# Reshaping an antibody's interface with a Fusarium protein

The target was a Fusarium sequence, possibly a single domain, from the entry "Chromosome 4, complete genome": MAVITALQKYVREHVLVTWLTETFGGRDTGVWSIEELVGGKDGTWKVTSPEAITEDQQTILAEKSQPKRALTFGAKK

The starting binder was an antibody Fv: VH: QVQLVQSGAEVKKPGSSVKVSCKASGYDFTDSYISWVRQAPGQGLEWIGGIIIKYGVPNYNAKFQGRVTITVDKSTTTAYMELSSLRSEDTAVYFCARKSITGFNRGLRVWGQGTTVTVSS VL: DIQMTQSPSSLSASVGDRVTITCKASQSIYDALAWYQQKPGKAPKFLIYAADERASGVPDRFSGSGSGTDFTLTISSLQPEDFATYFCQQYLDASYTFGQGTKLEIK

Predicted complex (target, then binder):
Amino acid sequence: MAVITALQKYVREHVLVTWLTETFGGRDTGVWSIEELVGGKDGTWKVTSPEAITEDQQTILAEKSQPKRALTFGAKK
Amino acid sequence: QVQLVQSGAEVKKPGSSVKVSCKASGYDFTDSYISWVRQAPGQGLEWIGGIIIKYGVPNYNAKFQGRVTITVDKSTTTAYMELSSLRSEDTAVYFCARKSITGFNRGLRVWGQGTTVTVSS
Amino acid sequence: DIQMTQSPSSLSASVGDRVTITCKASQSIYDALAWYQQKPGKAPKFLIYAADERASGVPDRFSGSGSGTDFTLTISSLQPEDFATYFCQQYLDASYTFGQGTKLEIK
């Protein structure tokens, strides 16, 4: 049922938590969890969730974790 | 595209229950979060609860915990919200609304037409 | 519980005016804020997510800003169809909370 994904990119905690909440449900449901990866580097996470976090999803999460750009053209789904 | 069609208006007595249906049509039912939101006459929007169809785990506004049950019938692509022990302050229009659980640009984009529930003696 | 407080509760304005509606969260919600428009007798219409990103089909005159606890919806030049009630909504946690609404009326 649960799958573990070690995120390979920097992702801010609140970006990750909000996305997981919208995708899998509230944190209190227990269907997903996150832990900081060993080494103490902020923004690297072990995610336990019903489905793996795909490489494409990790890329978008990392992009959303950057400071907002002055011009963001073509930022659509 | 996805449409949400709700059941018709209801008039209920205090202490009874109401079950509102929200039938989805379209190709993304299992990739949906269905939320229930109510609006008392002249008042704002109040979130009741929601369910991610794929995972089947509802969550509720604590205000309604113990009185509300949200369920889904995947075979009829219908979500339900049941509110029990009705009081006059439960008189409201009840909406269902849909959010995609795929992608990143998400909001409650599709709304049902609303179901008026009147609780009176 | 995250409380969402809108101000003003109502305002009157004329076509062509620039209006600003504010929303304050009781704790930081980062940018997890959406805006909705609702006309009488209708379901809400989704306008803005992530505090400042317009939903598809929303005119450029609508813009959002803010992060943390303080957020703003701005309509740069009011059109007749913009007279409605506007709601903010936090989605940081599963408990989703709406502001009480701001009714925008024609002067």

Binder residues carry H: (heavy chain) or L: (light chain), target residues have no prefix, and numbering is sequential along each chain. Nothing was measured: all structures and outcomes were computed predictions.

The site combined a largely helical stretch from His14 to Phe24, another from Gln57 to Lys64, and nearby residues including Thr29 and the loop positions Pro50, Glu51 and Lys68. Initially, CDR-H2 lay against Phe24, Thr29, Pro50 and Glu51, while CDR-H3 met Trp19, Glu22 and the second helical stretch. The light chain reached His14, Thr18, Glu22 and Lys68.

Each design was built on the current lead, the best sequence so far, and compared with it.

## 1. H:p.Ile52Leu and L:p.Asp52Glu

The short version for H:p.Ile52Leu with L:p.Asp52Glu: likely much worse binding. H:Ile52 had rested against Phe24, and L:Asp52 in CDR-L2 had formed a salt bridge with Lys68. The variant could not be placed reliably on the target. Both mutations preserved chemistry but altered shape, moving a branch or lengthening an acid, and either could have spoiled the fit. Neither was kept.

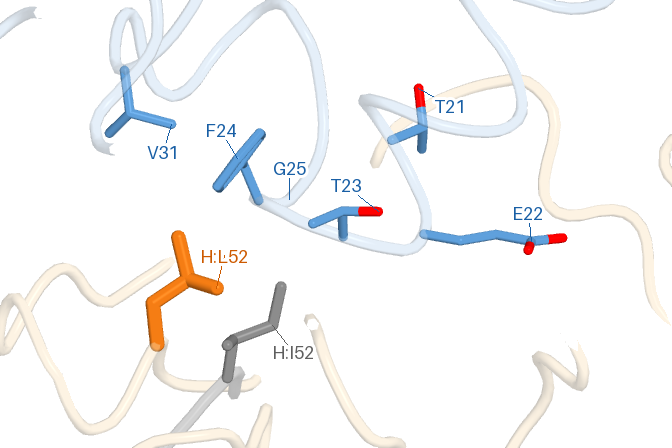
H:p.Ile52Leu, with the old side chain gray, the new one orange, and target residues including Thr23, Phe24 and Val31 blue. The close-ups each come from a single predicted structure, whose polar contacts are dashed; some don't hold up in repeat predictions, and the text doesn't count them.

## 2. H:p.Arg106Phe

The H:p.Arg106Phe variant was predicted to gain affinity. In CDR-H3, arginine had lain against Glu22 without forming a salt bridge, whereas phenylalanine also reached Thr18 and Trp19. Nearby, H:Lys99 gained a hydrogen bond to the Glu22 backbone, and L:Tyr96 gained one to Glu22. The ring probably suited this partly nonpolar surface and helped its neighbors settle. This design became the current lead.

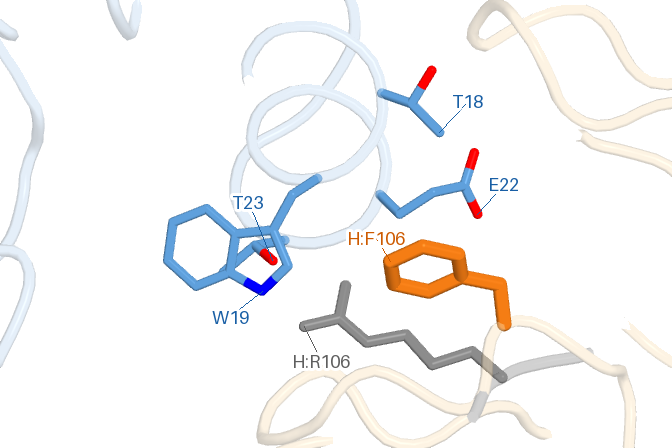
H:p.Arg106Phe beside Thr18, Trp19, Glu22 and Thr23.

## 3. L:p.Tyr30Gly

With L:p.Tyr30Gly included, the binder was expected to fall far short of the current lead. The CDR-L1 tyrosine had packed against His14, which glycine only grazed. Removing the ring probably cost a useful contact surface and may also have loosened the loop. Tyrosine stayed.

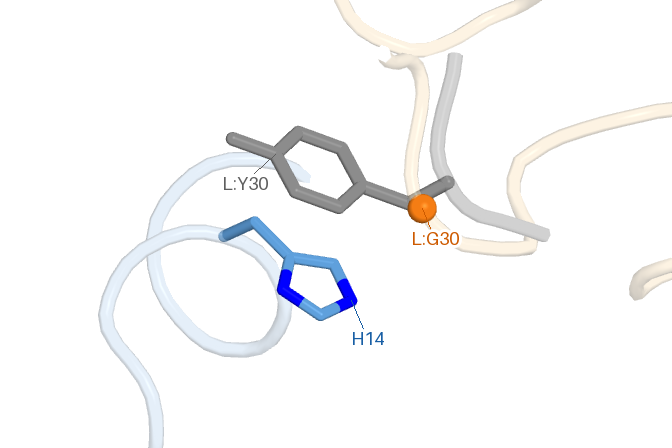
L:p.Tyr30Gly beside His14.

## 4. L:p.Tyr91Lys

There was reason to expect that L:p.Tyr91Lys made binding neither stronger nor weaker. In CDR-L3, tyrosine's packing against Thr18 and Glu22 gave way to a salt bridge with Glu22. Elsewhere, H:Asn59 gained a hydrogen bond to Asp28, while H:Phe106 lost its contact with Thr18. The polar gains seemed to offset the lost packing, and the current lead was unchanged.

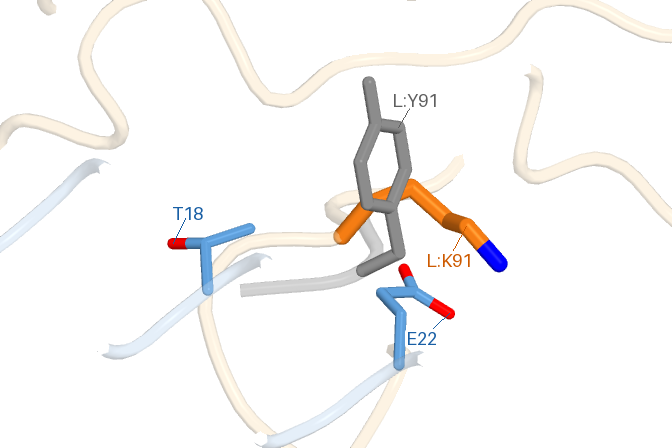
L:p.Tyr91Lys with Thr18 and Glu22.

## 5. L:p.Tyr30Leu

For the L:p.Tyr30Leu variant, predicted affinity fell far below that of the current lead. Tyrosine had leaned on His14, but leucine yielded no dependable model of the complex. Hydrophobic bulk alone was apparently insufficient, perhaps because a branched side chain cannot meet histidine as a flat ring does. The mutation was dropped.

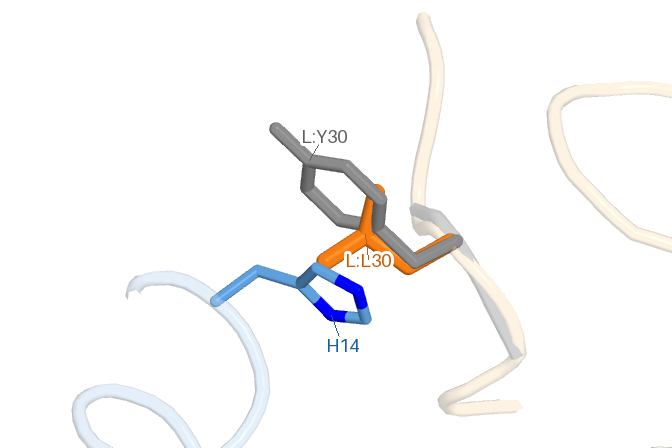
L:p.Tyr30Leu near His14, with the variant laid onto the earlier design's pose.

## 6. H:p.Phe104Lys and L:p.Tyr96Ser

Set against the current lead, H:p.Phe104Lys with L:p.Tyr96Ser had much lower computed affinity. H:Phe104 in CDR-H3 had nestled among Trp19, Gln57, Ile60, Leu61 and Lys64, while L:Tyr96 in CDR-L3 had packed against Glu22 and hydrogen-bonded to it. The variant's placement was uncertain. Putting charge into a largely hydrophobic patch and shortening a partner of Glu22 were both plausible causes, and their effects could not be separated. Both mutations were discarded.

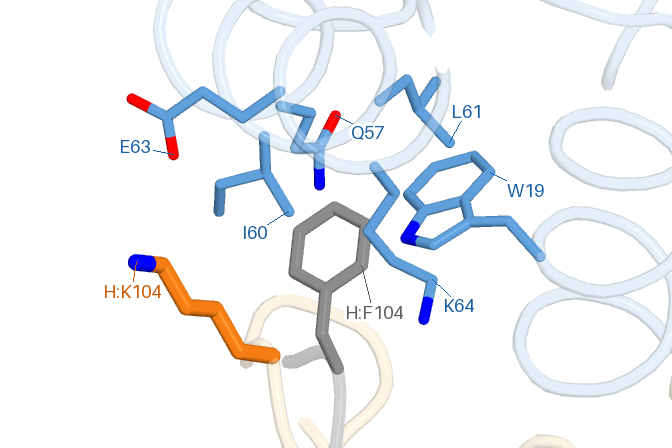
H:p.Phe104Lys among Trp19, Gln57, Ile60, Leu61 and Lys64.

## 7. L:p.Tyr30Ser and L:p.Leu92Asn

In short, L:p.Tyr30Ser with L:p.Leu92Asn was predicted to bind far worse. L:Tyr30 had covered His14, whereas L:Leu92 in CDR-L3 had only brushed Thr18 and Thr21. No trustworthy arrangement emerged with the small polar replacements. The earlier glycine and leucine results made loss of the tyrosine the likelier cause, although asparagine was never tested alone. The current lead stood.

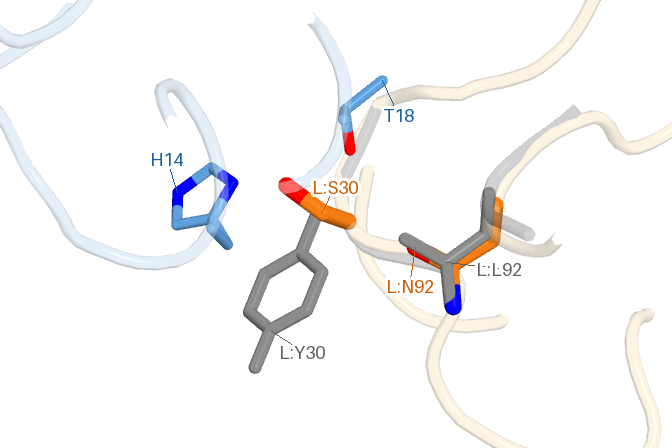
L:p.Tyr30Ser and L:p.Leu92Asn near His14 and Thr18, overlaid on the earlier design's pose.

## 8. H:p.Val57Ile

The H:p.Val57Ile variant was expected to keep roughly the affinity of the current lead. Both side chains at this CDR-H2 position sat against Thr29. The extra carbon was apparently accommodated but found no new partner, and valine was retained.

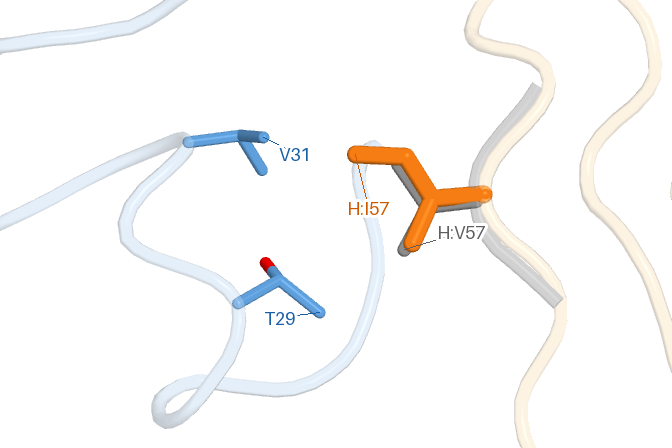
H:p.Val57Ile with Thr29 and Val31.

## 9. H:p.Tyr55Arg

Carrying H:p.Tyr55Arg, the binder was predicted to underperform the current lead by a wide margin. This CDR-H2 tyrosine had packed against Phe24 and Pro50 and hydrogen-bonded to Glu51. Arginine could in principle pair with that glutamate, yet no convincing complex resulted. The nonpolar surface of Phe24 and Pro50 probably called for a ring, and the mutation was rejected.

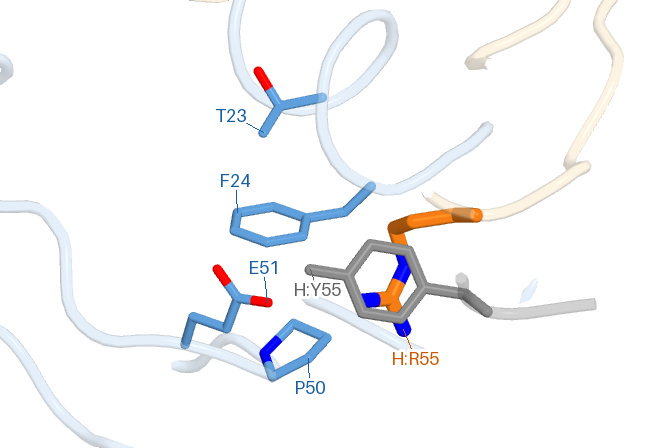
H:p.Tyr55Arg beside Thr23, Phe24, Pro50 and Glu51.

## 10. L:p.Asp52Asn

There was reason to expect little change in binding from L:p.Asp52Asn. Aspartate's salt bridge with Lys68 dwindled to a glancing contact from the similarly sized, neutral amide. That charge pair therefore seemed to contribute little, as is common when water competes for both partners. Aspartate remained.

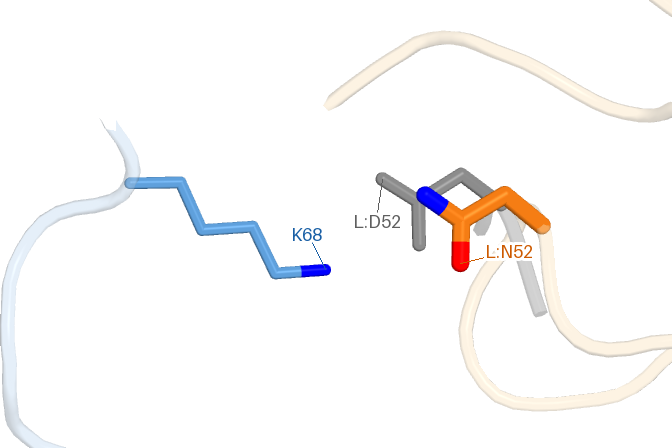
L:p.Asp52Asn near Lys68.

## 11. L:p.Leu92His

For the L:p.Leu92His variant, modelled affinity rose above that of the current lead. Leucine had skimmed Thr18 and Thr21, histidine made no persistent target contact, and H:Val57 lost its packing against Thr29. The contacts did not explain the gain, though a more polar residue may have suited this part of CDR-L3. This design became the current lead.

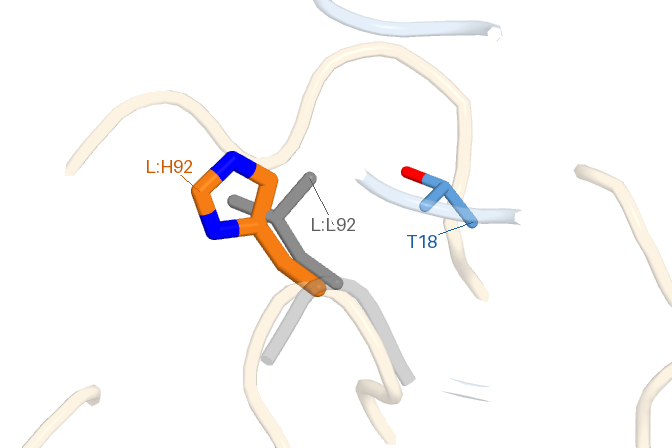
L:p.Leu92His near Thr18.

## 12. H:p.Phe106Arg

Compared with the current lead, the reversion H:p.Phe106Arg had lower predicted affinity. Phenylalanine had been resting on Trp19 and Glu22, whereas the restored arginine held no lasting contact. This supported the inference from design 2 that a ring fitted here better than a flexible, charged chain. Phenylalanine stayed.

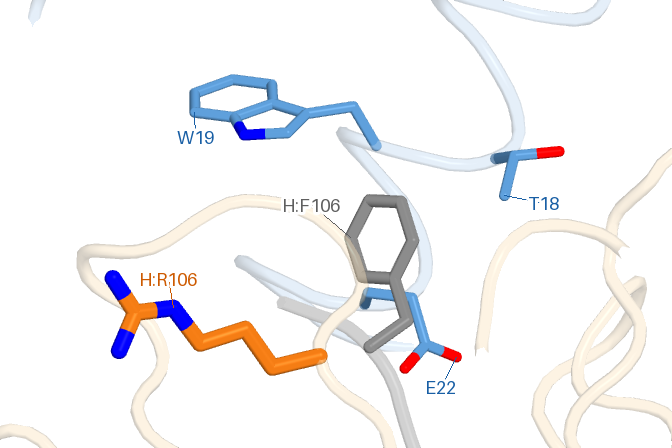
H:p.Phe106Arg with Thr18, Trp19 and Glu22.

## 13. H:p.Asn105Glu

The short version for H:p.Asn105Glu: likely no change in binding. Although it lay between the CDR-H3 phenylalanines, this position made no consistent target contact as either asparagine or glutamate. The added charge presumably had little to act on, and it was not carried forward.

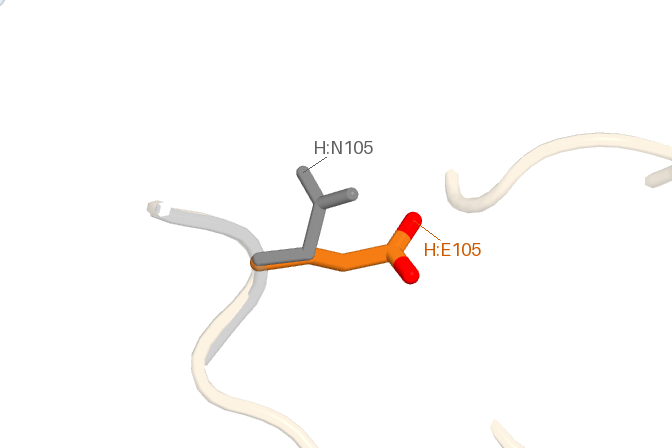
H:p.Asn105Glu, with no target residue close enough to be drawn.

## 14. H:p.Pro58Thr and L:p.Ala55Gly

The variant combining H:p.Pro58Thr and L:p.Ala55Gly was predicted to gain affinity. Neither position, in CDR-H2 and CDR-L2 respectively, engaged the target steadily before or after. However, H:Tyr55 added packing against Glu51, and H:Val57 returned to Thr29. Replacing proline and introducing glycine both free the backbone, which may have let the loops seat better, but neither mutation could be credited individually. Both entered the current lead.

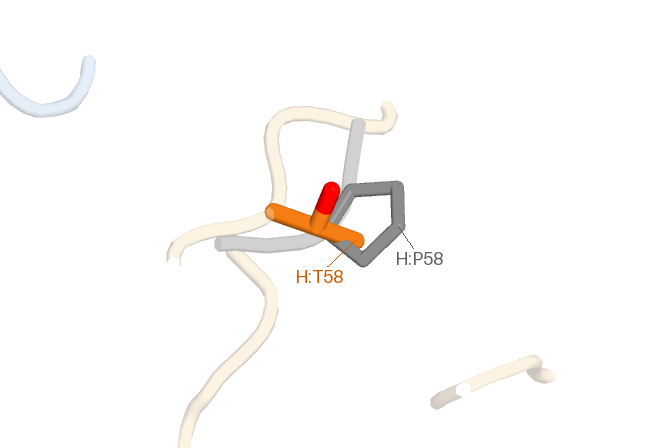
H:p.Pro58Thr, with no target residue near enough to appear.

## 15. H:p.Ile101Thr

With H:p.Ile101Thr in place, the binder was expected to track the current lead closely. Isoleucine and threonine alike made only marginal contact with Glu22 and Thr23. Hydrophobic bulk thus seemed unimportant at this CDR-H3 position, and the mutation was left out.

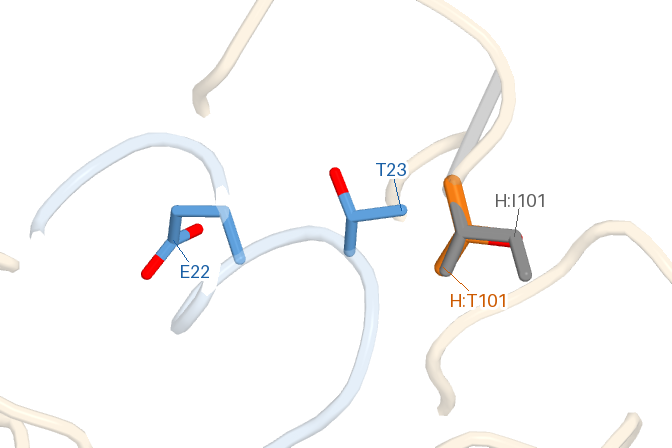
H:p.Ile101Thr near Glu22 and Thr23.

## 16. H:p.Tyr55Trp

There was reason to expect that H:p.Tyr55Trp left binding about as strong as before. Tryptophan preserved the packing against Phe24, Pro50 and Glu51 but lacked tyrosine's hydrogen bond to Glu51. Together with the arginine result, this suggested that aromatic packing mattered more than the hydroxyl. Tyrosine was retained.

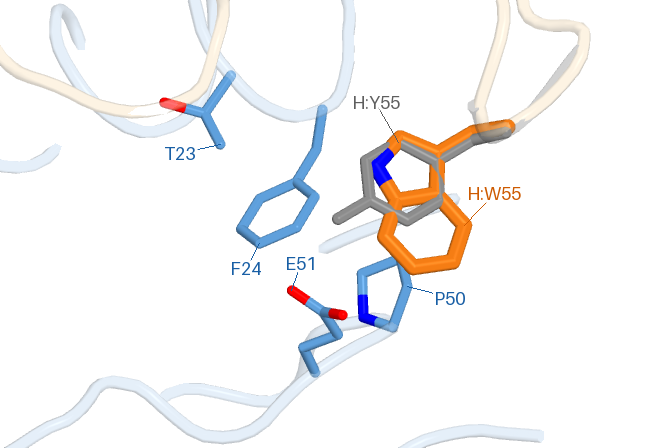
H:p.Tyr55Trp beside Thr23, Phe24, Pro50 and Glu51.

## The resulting antibody

Design 14 was the best overall, with far better predicted binding than the start. It carried H:p.Pro58Thr, H:p.Arg106Phe, L:p.Ala55Gly and L:p.Leu92His, and its interface was modelled with confidence.

Its sequence was: VH: QVQLVQSGAEVKKPGSSVKVSCKASGYDFTDSYISWVRQAPGQGLEWIGGIIIKYGVTNYNAKFQGRVTITVDKSTTTAYMELSSLRSEDTAVYFCARKSITGFNFGLRVWGQGTTVTVSS VL: DIQMTQSPSSLSASVGDRVTITCKASQSIYDALAWYQQKPGKAPKFLIYAADERGSGVPDRFSGSGSGTDFTLTISSLQPEDFATYFCQQYHDASYTFGQGTKLEIK

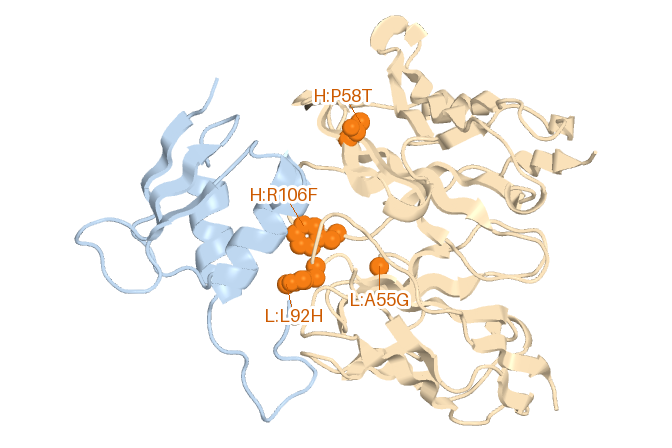
The whole final complex, with the target pale blue, the binder pale orange, and side chains that differ from the start as orange spheres.

## What this target wants from a binder

The predictions favored aromatic side chains: L:Tyr30 against His14, tyrosine or tryptophan at H:55 against Phe24 and Pro50, and H:Phe106 across Thr18, Trp19 and Glu22. H:Phe104 occupied the patch around Trp19, Ile60 and Leu61, and H:Ile52 met Phe24, though neither was mutated alone. Valine or isoleucine at H:57 served for Thr29.

Polar partners completed the modelled interface. Glu22 received a salt bridge from H:Lys99 and a hydrogen bond from L:Tyr96, and accepted either tyrosine or lysine at L:91. H:Lys54 paired with Glu51, and the H:Gly103 backbone hydrogen-bonded to Trp19. Away from direct contact, the predictions preferred L:His92 and the combination of H:Thr58 with L:Gly55, while the salt bridge to Lys68 appeared dispensable.

The predictions argued against small or aliphatic residues at L:30 and against arginine at H:55 or H:106, despite the nearby target glutamates. They also disfavored H:Lys104 combined with L:Ser96, and even the conservative pairing of H:Leu52 with L:Glu52.